# Designing an antibody against NADH dehydrogenase [ubiquinone] 1 alpha subcomplex subunit 2

Target sequence: MAAAVVRGLGSALAKNLREIRIHVCQTSAASKGTRDFVEQHYVDLKRANADFPILVRECSGVEARLWARYDLGKERSVSLDNMSVDQVAQSLHTLVQAKP

Starting antibody, numbered sequentially along each chain: VH: QVQLVQSGAEVKKPGASVKVSCKASGYDSSILVISWVRQAPGQGIEWMGWISLESGDTNYAQKVQGRVTMTTDRSTSTAYMDLRSLRSDDTAVYYCARSFRFRLEDGHILTSPQVWGQGTTVTVSS VL: DVVMTQSPLSLPVTLGQPASISCRSSQSLLDSDGDTRLNWFQQRPGQSPRRLIYKASNRASGVPDRFSGSGSGTDFTLKISRVEAEDVGFYYCMQNLQLPLTFGGGTKVEIK

Predicted starting complex, target first:
């Protein structure tokens, strides 16, 4: 599921977005799906979007969260806490498709 | 492209130093670390250490402690490995490889290296 | 340090036949997330290592499905269901549970 979602995004991130930030706790069980997503899919996603900023940041003790920045400084985010790898991938897809 | 591009082959004499570069094009430098490993002719792979591109923090293998310095240049996304006081048994192919670093309880976990540099042959001979 | 022991050191194989490589660790590779931190790398002649398997059984992107990893605890196996000519080279297991990262001694796969 997650691999197919990432393949489906292809090189399209910059069409709607200007930046993605993934906040992850390095230790918590709640961030495991997000850590797994980064471990399993970051390289393929970045290869398809080499010039697009995909920032992965450590936020010790803080909720795992996916941020998207759009045109005109507009931002959206979604909690990734307790999500599976597939749910993280689907959340990314949803943010890419959003029209704020 | 997502690549690690290393500097070219080096021939050195015993007692000299060598500095190998590893350019990490196409990566953002958040929790990224660069590991260095080496492979002597006809031998297995030996891990030498890692450096965090964001913080500059390092961890060196005991065997090379005191002779190695790893550094970064954030503006060019380049990691460097400097090995001093070269001996003939330092002859090897040196590789850089990229991982993310997580911490589980009191330990560091490096994700399995996903992308490797092409290798830099260092020959130490009289 | 975690010691990684591979067998066999040399594995002559016939094209189209299966191959199996074993790896044993000196301690369990299970981490606190419940993942097994065992990896398999292929190194073709003259090339850099290439990741085949991570977390004991996960095939890396772009790796053919004839490669599979199995095992838990301290005993692990890499299998090639039908060997092709391009599979010649060295194979290494590696643990990433703790520092220093340590590799098995390698297995040379060759056609014969």
């Amino acid at each position: 599921m997650a691999a197919a979602v990432v393949r489906g995004l292809g090189s399209a991130l910059a069409k709607n977005l200007r930046e993605i930030r993934i906040h992850v706790c390095q230790t918590s069980a709640a961030s495991k799906g997000t850590r797994d997503f980064v471990e399993q899919h970051y390289v393929d996603l970045k290869r398809a979007n080499a010039d697009f900023p995909i920032l992965v940041r450590e936020c010790s003790g803080v909720e795992a969260r996916l941020w998207a920045r759009y045109d005109l400084g507009k931002e959206r985010s979604v909690s990734l806490d307790n999500m599976s790898v597939d749910q993280v991938a689907q959340s990314l897809h949803t943010l890419v498709q959003a029209k704020p | 492209q997502v690549q690690l591009v290393q500097s070219g082959a080096e021939v050195k004499k015993p007692g000299a130093s060598v500095k190998v570069s590893c350019k990490a094009s196409g990566y953002d430098s958040s929790i990224l670390v660069i590991s260095w490993v080496r492979q002597a002719p006809g031998q297995g792979i030996e891990w030498m250490g890692w450096i965090s591109l964001e913080s500059g923090d390092t961890n060196y293998a005991q065997k090379v402690q005191g002779r190695v310095t790893m550094t970064t240049d954030r503006s060019t996304s380049t990691a460097y490995m400097d090995l001093r006081s070269l001996r003939s048994d330092d002859t090897a192919v040196y590789y850089c490889a990229r991982s993310f670093r997580f911490r589980l309880e009191d330990g560091h976990i490096l994700t399995s290296p996903q992308v490797w540099g092409q290798g830099t042959t260092v020959t130490v001979s009289s | 340090d975690v010691v990684m022991t591979q067998s066999p050191l040399s594995l002559p194989v016939t094209l189209g036949q299966p191959a199996s490589i074993s790896c044993r660790s000196s301690q369990s590779l299970l981490d606190s997330d419940g993942d097994t931190r065992l990896n398999w790398f292929q190194q073709r002649p003259g090339q850099s290592p290439r990741r085949l398997i991570y977390k004991a059984s996960n095939r890396a992107s772009g790796v053919p499905d004839r490669f599979s990893g199995s095992g838990s605890g301290t005993d692990f196996t890499l299998k090639i269901s039908r060997v092709e000519a391009e599979d010649v080279g060295f194979y290494y297991c590696m643990q990433n549970l703790q520092l220093p990262l340590t590799f098995g001694g390698g297995t040379k796969v060759e056609i014969k």

All structures and binding effects described here are computed predictions, not laboratory measurements.

## The heavy loops and their light-chain neighbours

Problem: Heavy Arg103 grazes target Gln26, Thr27 and Glu58, while heavy Leu110 makes no lasting contact. What is the expected affinity change with proline in place of Arg103 and alanine in place of Leu110?

Solution: A predicted decrease, so the starting antibody remains the reference, the best design so far. Pro103 rests against target Gln26. Either mutation may disturb the shape of CDR-H3.

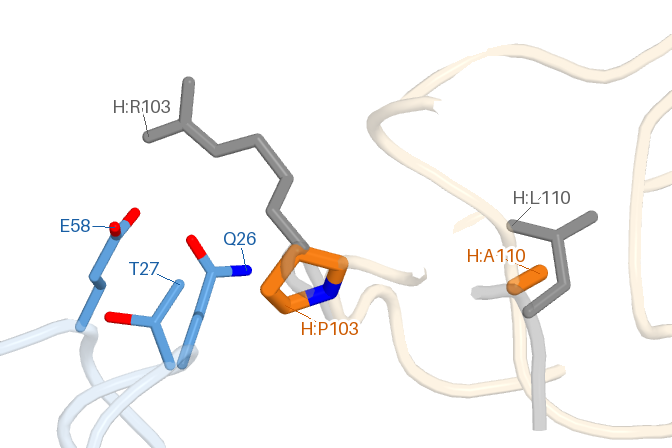
Proline in place of heavy Arg103 and alanine in place of heavy Leu110, with old side chains gray, new ones orange, and target Gln26, Thr27 and Glu58 blue. In every panel, a dashed line is a polar contact in that particular model; only those that persist from model to model count as bonds in the text.

Problem: Heavy Ser30 hydrogen-bonds to the backbone of target Val56, and light Asp35 forms a salt bridge with target Lys32. Might threonine in place of Ser30 and valine in place of Asp35 make binding poorer?

Solution: Yes, far poorer binding is expected. The antibody cannot be placed reliably, so contacts offer no explanation.

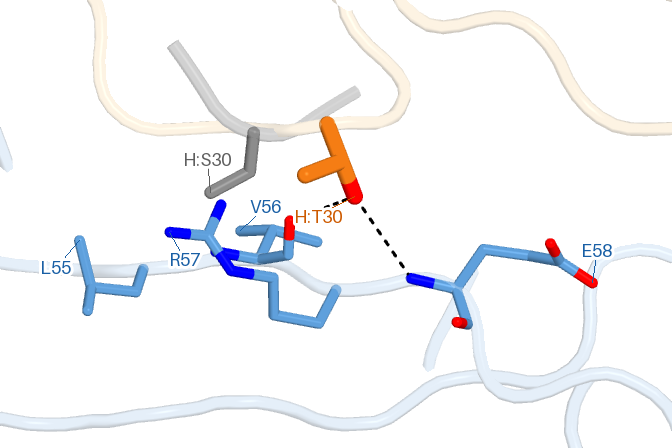
Threonine in place of heavy Ser30, with target Leu55 through Glu58.

Problem: Heavy Arg98 brushes target Tyr42 and Val43, and heavy Phe102 lies against target Arg35. Is the binder improved by tryptophan in place of Arg98 and aspartate in place of Phe102?

Solution: It appears not; predicted binding is similar. Trp98 presses against Tyr42 and Val43, but Asp102 approaches the target's negative Glu39. Better packing and repulsion may cancel.

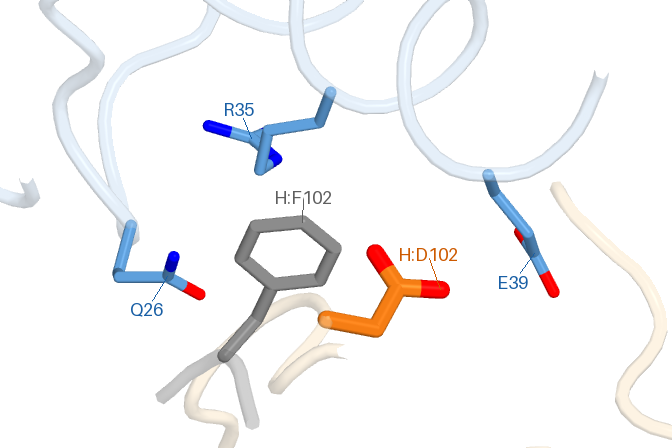
Aspartate in place of heavy Phe102, with target Gln26, Arg35 and Glu39.

Problem: Heavy Ile31 touches target Val56, and light Asp35 pairs with target Lys32. How is the favourability of binding affected by methionine in place of Ile31 and tyrosine in place of Asp35?

Solution: It is predicted to fall sharply, and no reliable bound arrangement emerges. Both severe losses so far remove Asp35, which casts suspicion on that change.

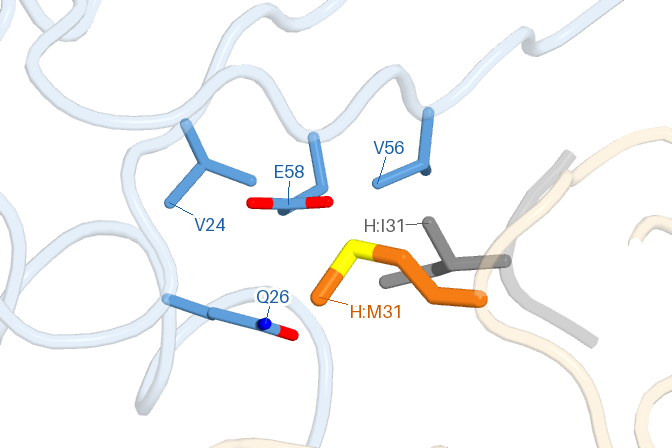
Methionine in place of heavy Ile31, with target Val56 and Glu58.

Problem: Heavy Phe100 nestles against target Val38, Tyr42 and Val56. What is the net effect of arginine in place of Phe100?

Solution: A net loss in predicted binding. Arg100 keeps Val38 and forms a salt bridge with target Glu58, but leaves Tyr42 and Val56. This hydrophobic patch probably suits an aromatic ring better than a charge.

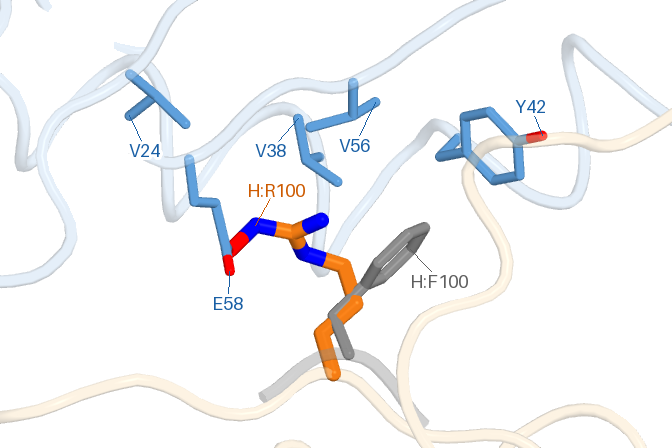
Arginine in place of heavy Phe100, with target Val38, Tyr42, Val56 and Glu58.

## Along CDR-H3 and across to CDR-H1

Problem: Heavy Asp106 has no consistent contact with the target. What does glycine in place of Asp106 do to binding?

Solution: It strengthens predicted binding, and this design becomes the reference. Gly106 has no regular partner either, so contacts do not explain the gain. Loop flexibility or the removed charge might.

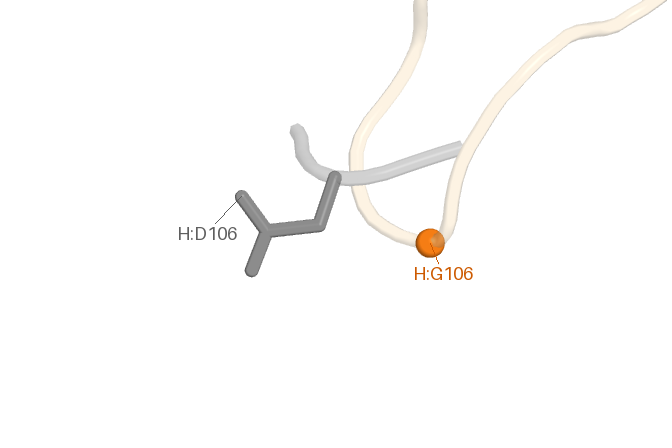
Glycine in place of heavy Asp106, with the earlier binder overlaid on the new pose.

Problem: Heavy Arg98 skims target Tyr42, while heavy Arg103 now hydrogen-bonds to target Gln26 and pairs with Glu58. What affinity change is expected from threonine in place of Arg98 and lysine in place of Arg103?

Solution: A predicted increase, and both mutations join the reference. Thr98 has no stable contact, while Lys103 lies against Gln26 with a hydrogen bond between their backbones. Heavy Tyr27 and Asp28 gain contacts, suggesting that CDR-H1 settles differently, though neither mutation can claim sole credit.

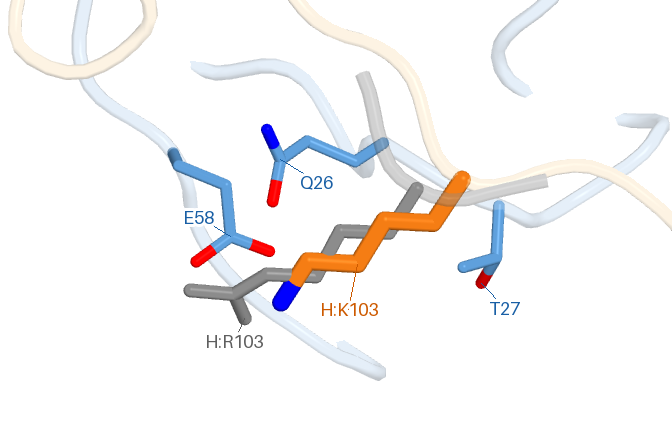
Lysine in place of heavy Arg103, with target Gln26, Thr27 and Glu58.

Problem: Heavy Tyr27 rests on target Tyr42 and Val43, and heavy Phe102 on target Arg35. Might leucine in place of Tyr27 and arginine in place of Phe102 weaken binding?

Solution: No; better binding is predicted, and the reference takes both. Leu27 makes only glancing contact. Arg102 stays against Arg35 despite their like charges and forms salt bridges with target Asp36 and Glu39. These acids, one helical turn apart, plausibly outweigh the repulsion, although Leu27 may also contribute.

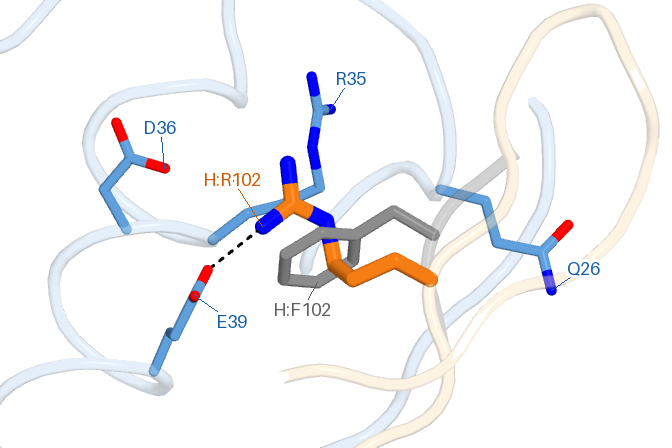
Arginine in place of heavy Phe102, with target Arg35, Asp36 and Glu39.

## Around the target's charged helix

Problem: Light Asp33 pairs with target Arg35, and light Lys55 with target Asp36 and Glu39. Is the binder improved by glutamine in place of Asp33 and asparagine in place of Lys55?

Solution: Apparently not; predicted binding holds, and the reference stays. Gln33 hydrogen-bonds to Arg35, while Asn55 hardly reaches Glu39. Removing the repulsion between Lys55 and target Lys32 may help offset the lost salt bridges.

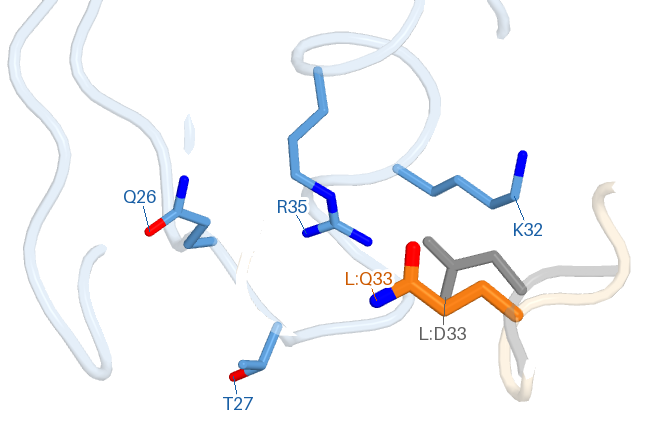
Glutamine in place of light Asp33, with target Lys32 and Arg35.

Problem: Heavy Gly26 grazes target Lys46 and Ala50, and light Arg37 pairs with target Glu39. How do alanine in place of Gly26 and asparagine in place of Arg37 affect the favourability of binding?

Solution: It is essentially unaffected in the prediction. Ala26 meets Ala50, while Glu39 loses its bridges to both light position 37 and heavy Arg102. Either the new packing compensates or those bridges add little.

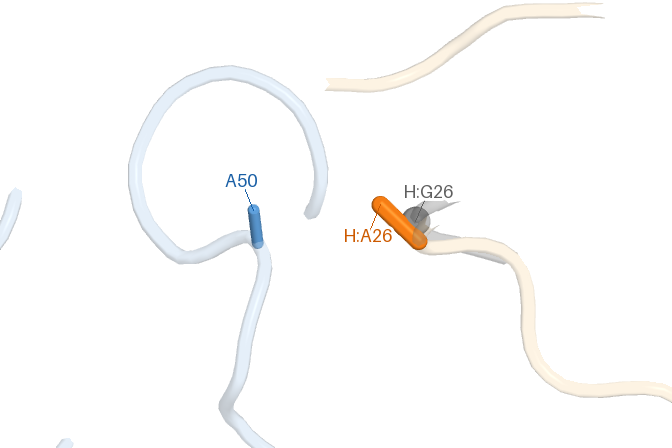
Alanine in place of heavy Gly26, with target Ala50.

Problem: Heavy Lys103 touches target Gln26 and Thr27, and light Asp33 contacts target Lys32 and Arg35. What is the net effect of arginine in place of Lys103 and glutamate in place of Asp33?

Solution: No net effect is predicted. Arg103 keeps Thr27, and Glu33 keeps both partners while nearing the target's negative Asp36. Preserving both charges probably makes these swaps tolerable.

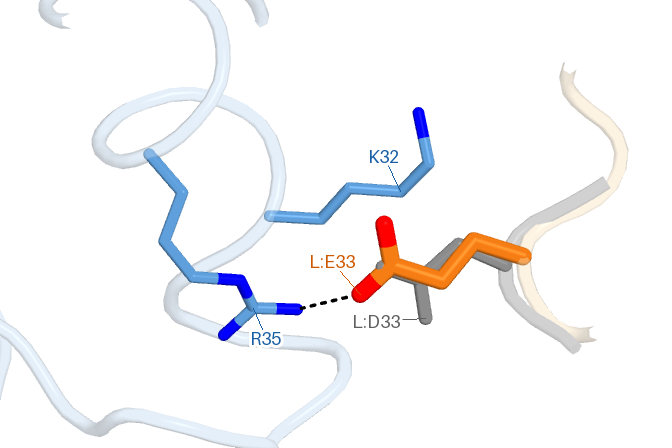
Glutamate in place of light Asp33, with target Lys32 and Arg35.

Problem: Heavy Arg101 brushes target Glu58, and heavy Arg102 bridges target Asp36 and Glu39. What do histidine in place of Arg101 and serine in place of Arg102 do to binding?

Solution: They weaken predicted binding. His101 hydrogen-bonds to Glu58, but the short, neutral Ser102 cannot form salt bridges, and heavy Lys103 loses its packing. Those losses likely outweigh the new bond.

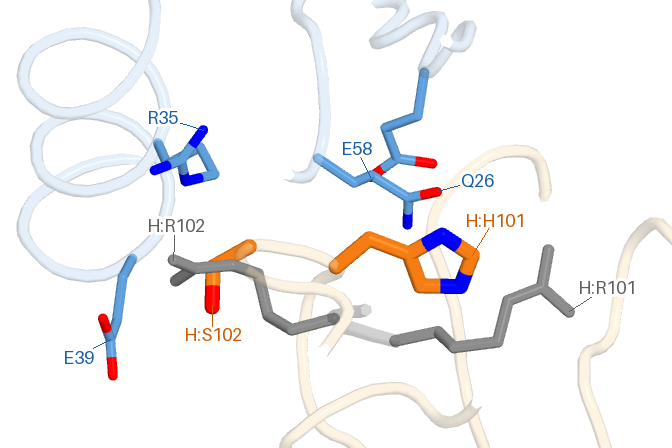
Histidine in place of heavy Arg101 and serine in place of heavy Arg102, with the earlier binder overlaid on the new pose beside target Arg35, Glu39 and Glu58.

## CDR-H1 and the light-chain edge

Problem: Heavy Leu27 lightly touches target Tyr42 and Lys46, and light Arg37 pairs with target Glu39. What affinity change is expected from aspartate in place of Leu27 and tyrosine in place of Arg37?

Solution: A large predicted decrease. Asp27 only skims Tyr42, Tyr37 finds no lasting partner, and heavy Asp28 loses packing against target Lys46 and Ile54. Since asparagine is tolerated at light position 37, tyrosine's bulk or the extra acid beside Asp28 seems a likelier cause than the missing bridge.

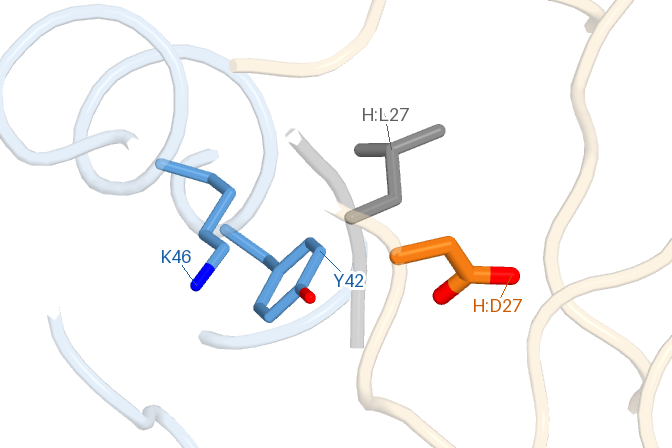
Aspartate in place of heavy Leu27, with target Tyr42 and Lys46.

Problem: In the light framework, Tyr54 lies against target Gln40, and Ser61 hydrogen-bonds to target Asp44. Might phenylalanine in place of Tyr54 and arginine in place of Ser61 make binding poorer?

Solution: No; similar binding is expected. Phe54 keeps Gln40, suggesting that the hydroxyl is dispensable, and Arg61 trades the hydrogen bond for packing against target Arg7 and Asp44.

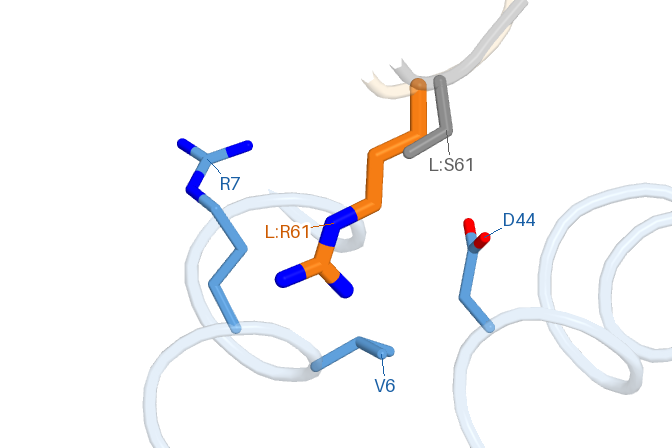
Arginine in place of light Ser61, with target Arg7 and Asp44.

## The heavy loops around target Tyr42

Problem: Heavy Asp28 pairs with target Lys46 and hydrogen-bonds to Tyr42 and the Ile54 backbone. Heavy Arg102 bridges target Asp36 and Glu39. Is the binder improved by phenylalanine in place of Asp28 and tyrosine in place of Arg102?

Solution: It appears not; predicted binding worsens. Phe28 lies against target Lys46 and Leu55, and Tyr102 against target Gln26 and Arg35. The rings probably cannot repay the salt bridges lost at the two sites.

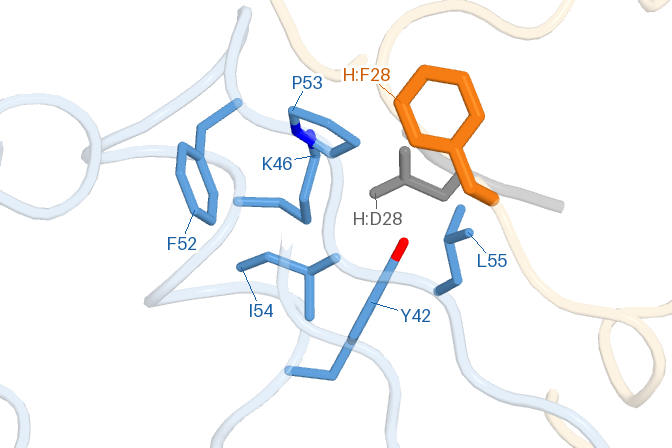
Phenylalanine in place of heavy Asp28, with target Tyr42, Lys46, Ile54 and Leu55.

Problem: Heavy Val33 makes no sustained target contact. How is the favourability of binding affected by threonine in place of Val33?

Solution: It is predicted to stay about level. Thr33 is similar in size and also lacks a target partner, which may explain the indifference.

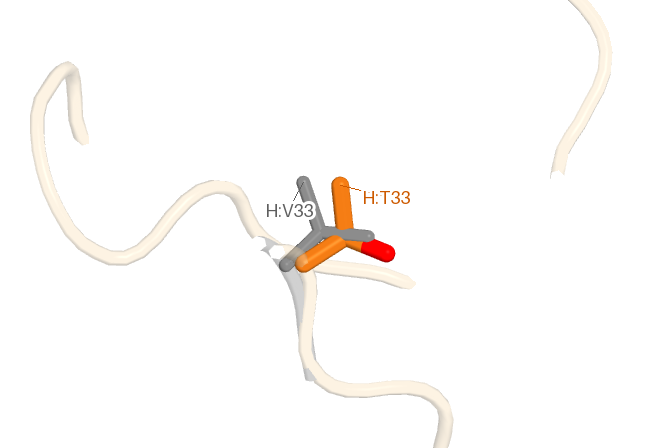
Threonine in place of heavy Val33.

Problem: Heavy Phe100 sits against target Val38, Glu39 and Tyr42, and light Asp35 pairs with target Lys32. What is the net effect of valine in place of each?

Solution: A large net loss in predicted binding. Val100 keeps the same neighbours, but Val35 loses Lys32, and heavy Asp28 and Arg102 shed some contacts. The missing acid is again a suspect, though the smaller side chain at position 100 may share the blame.

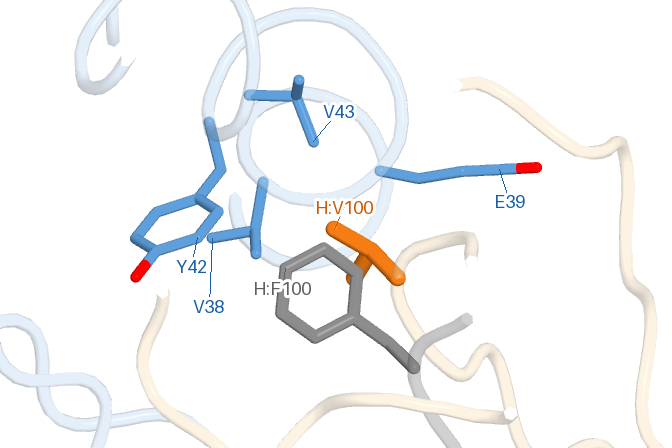
Valine in place of heavy Phe100, with target Val38, Glu39 and Tyr42.

## The whole interface

The best design is predicted to bind far better than the start. It carries five mutations, all in the heavy chain: leucine in place of Tyr27, threonine in place of Arg98, arginine in place of Phe102, lysine in place of Arg103 and glycine in place of Asp106.

Final sequence: VH: QVQLVQSGAEVKKPGASVKVSCKASGLDSSILVISWVRQAPGQGIEWMGWISLESGDTNYAQKVQGRVTMTTDRSTSTAYMDLRSLRSDDTAVYYCATSFRRKLEGGHILTSPQVWGQGTTVTVSS VL: DVVMTQSPLSLPVTLGQPASISCRSSQSLLDSDGDTRLNWFQQRPGQSPRRLIYKASNRASGVPDRFSGSGSGTDFTLKISRVEAEDVGFYYCMQNLQLPLTFGGGTKVEIK

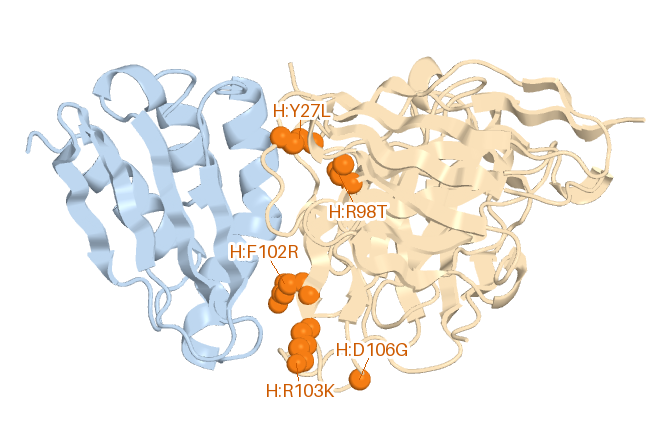
The final complex, with the target pale blue, the binder pale orange and the mutated side chains as orange spheres.

In the heavy chain, the predictions favour an aromatic ring at position 100 against target Val38 and Tyr42, arginine at 102 facing target Asp36 and Glu39, and aspartate at 28 to meet target Lys46 and the Ile54 backbone. They also favour glycine at heavy 106 and accept lysine or arginine at heavy 103. In the light chain, they favour aspartate at 35 opposite target Lys32. Every design that removes it fares far worse, although each also carries another mutation.

Light positions 33, 54, 55 and 61 appear more forgiving. The changes to avoid are arginine on the hydrophobic patch under heavy 100 and, judging from paired mutations, hydrophobic replacements for heavy Asp28 or light Asp35 and neutral replacements for heavy Arg102.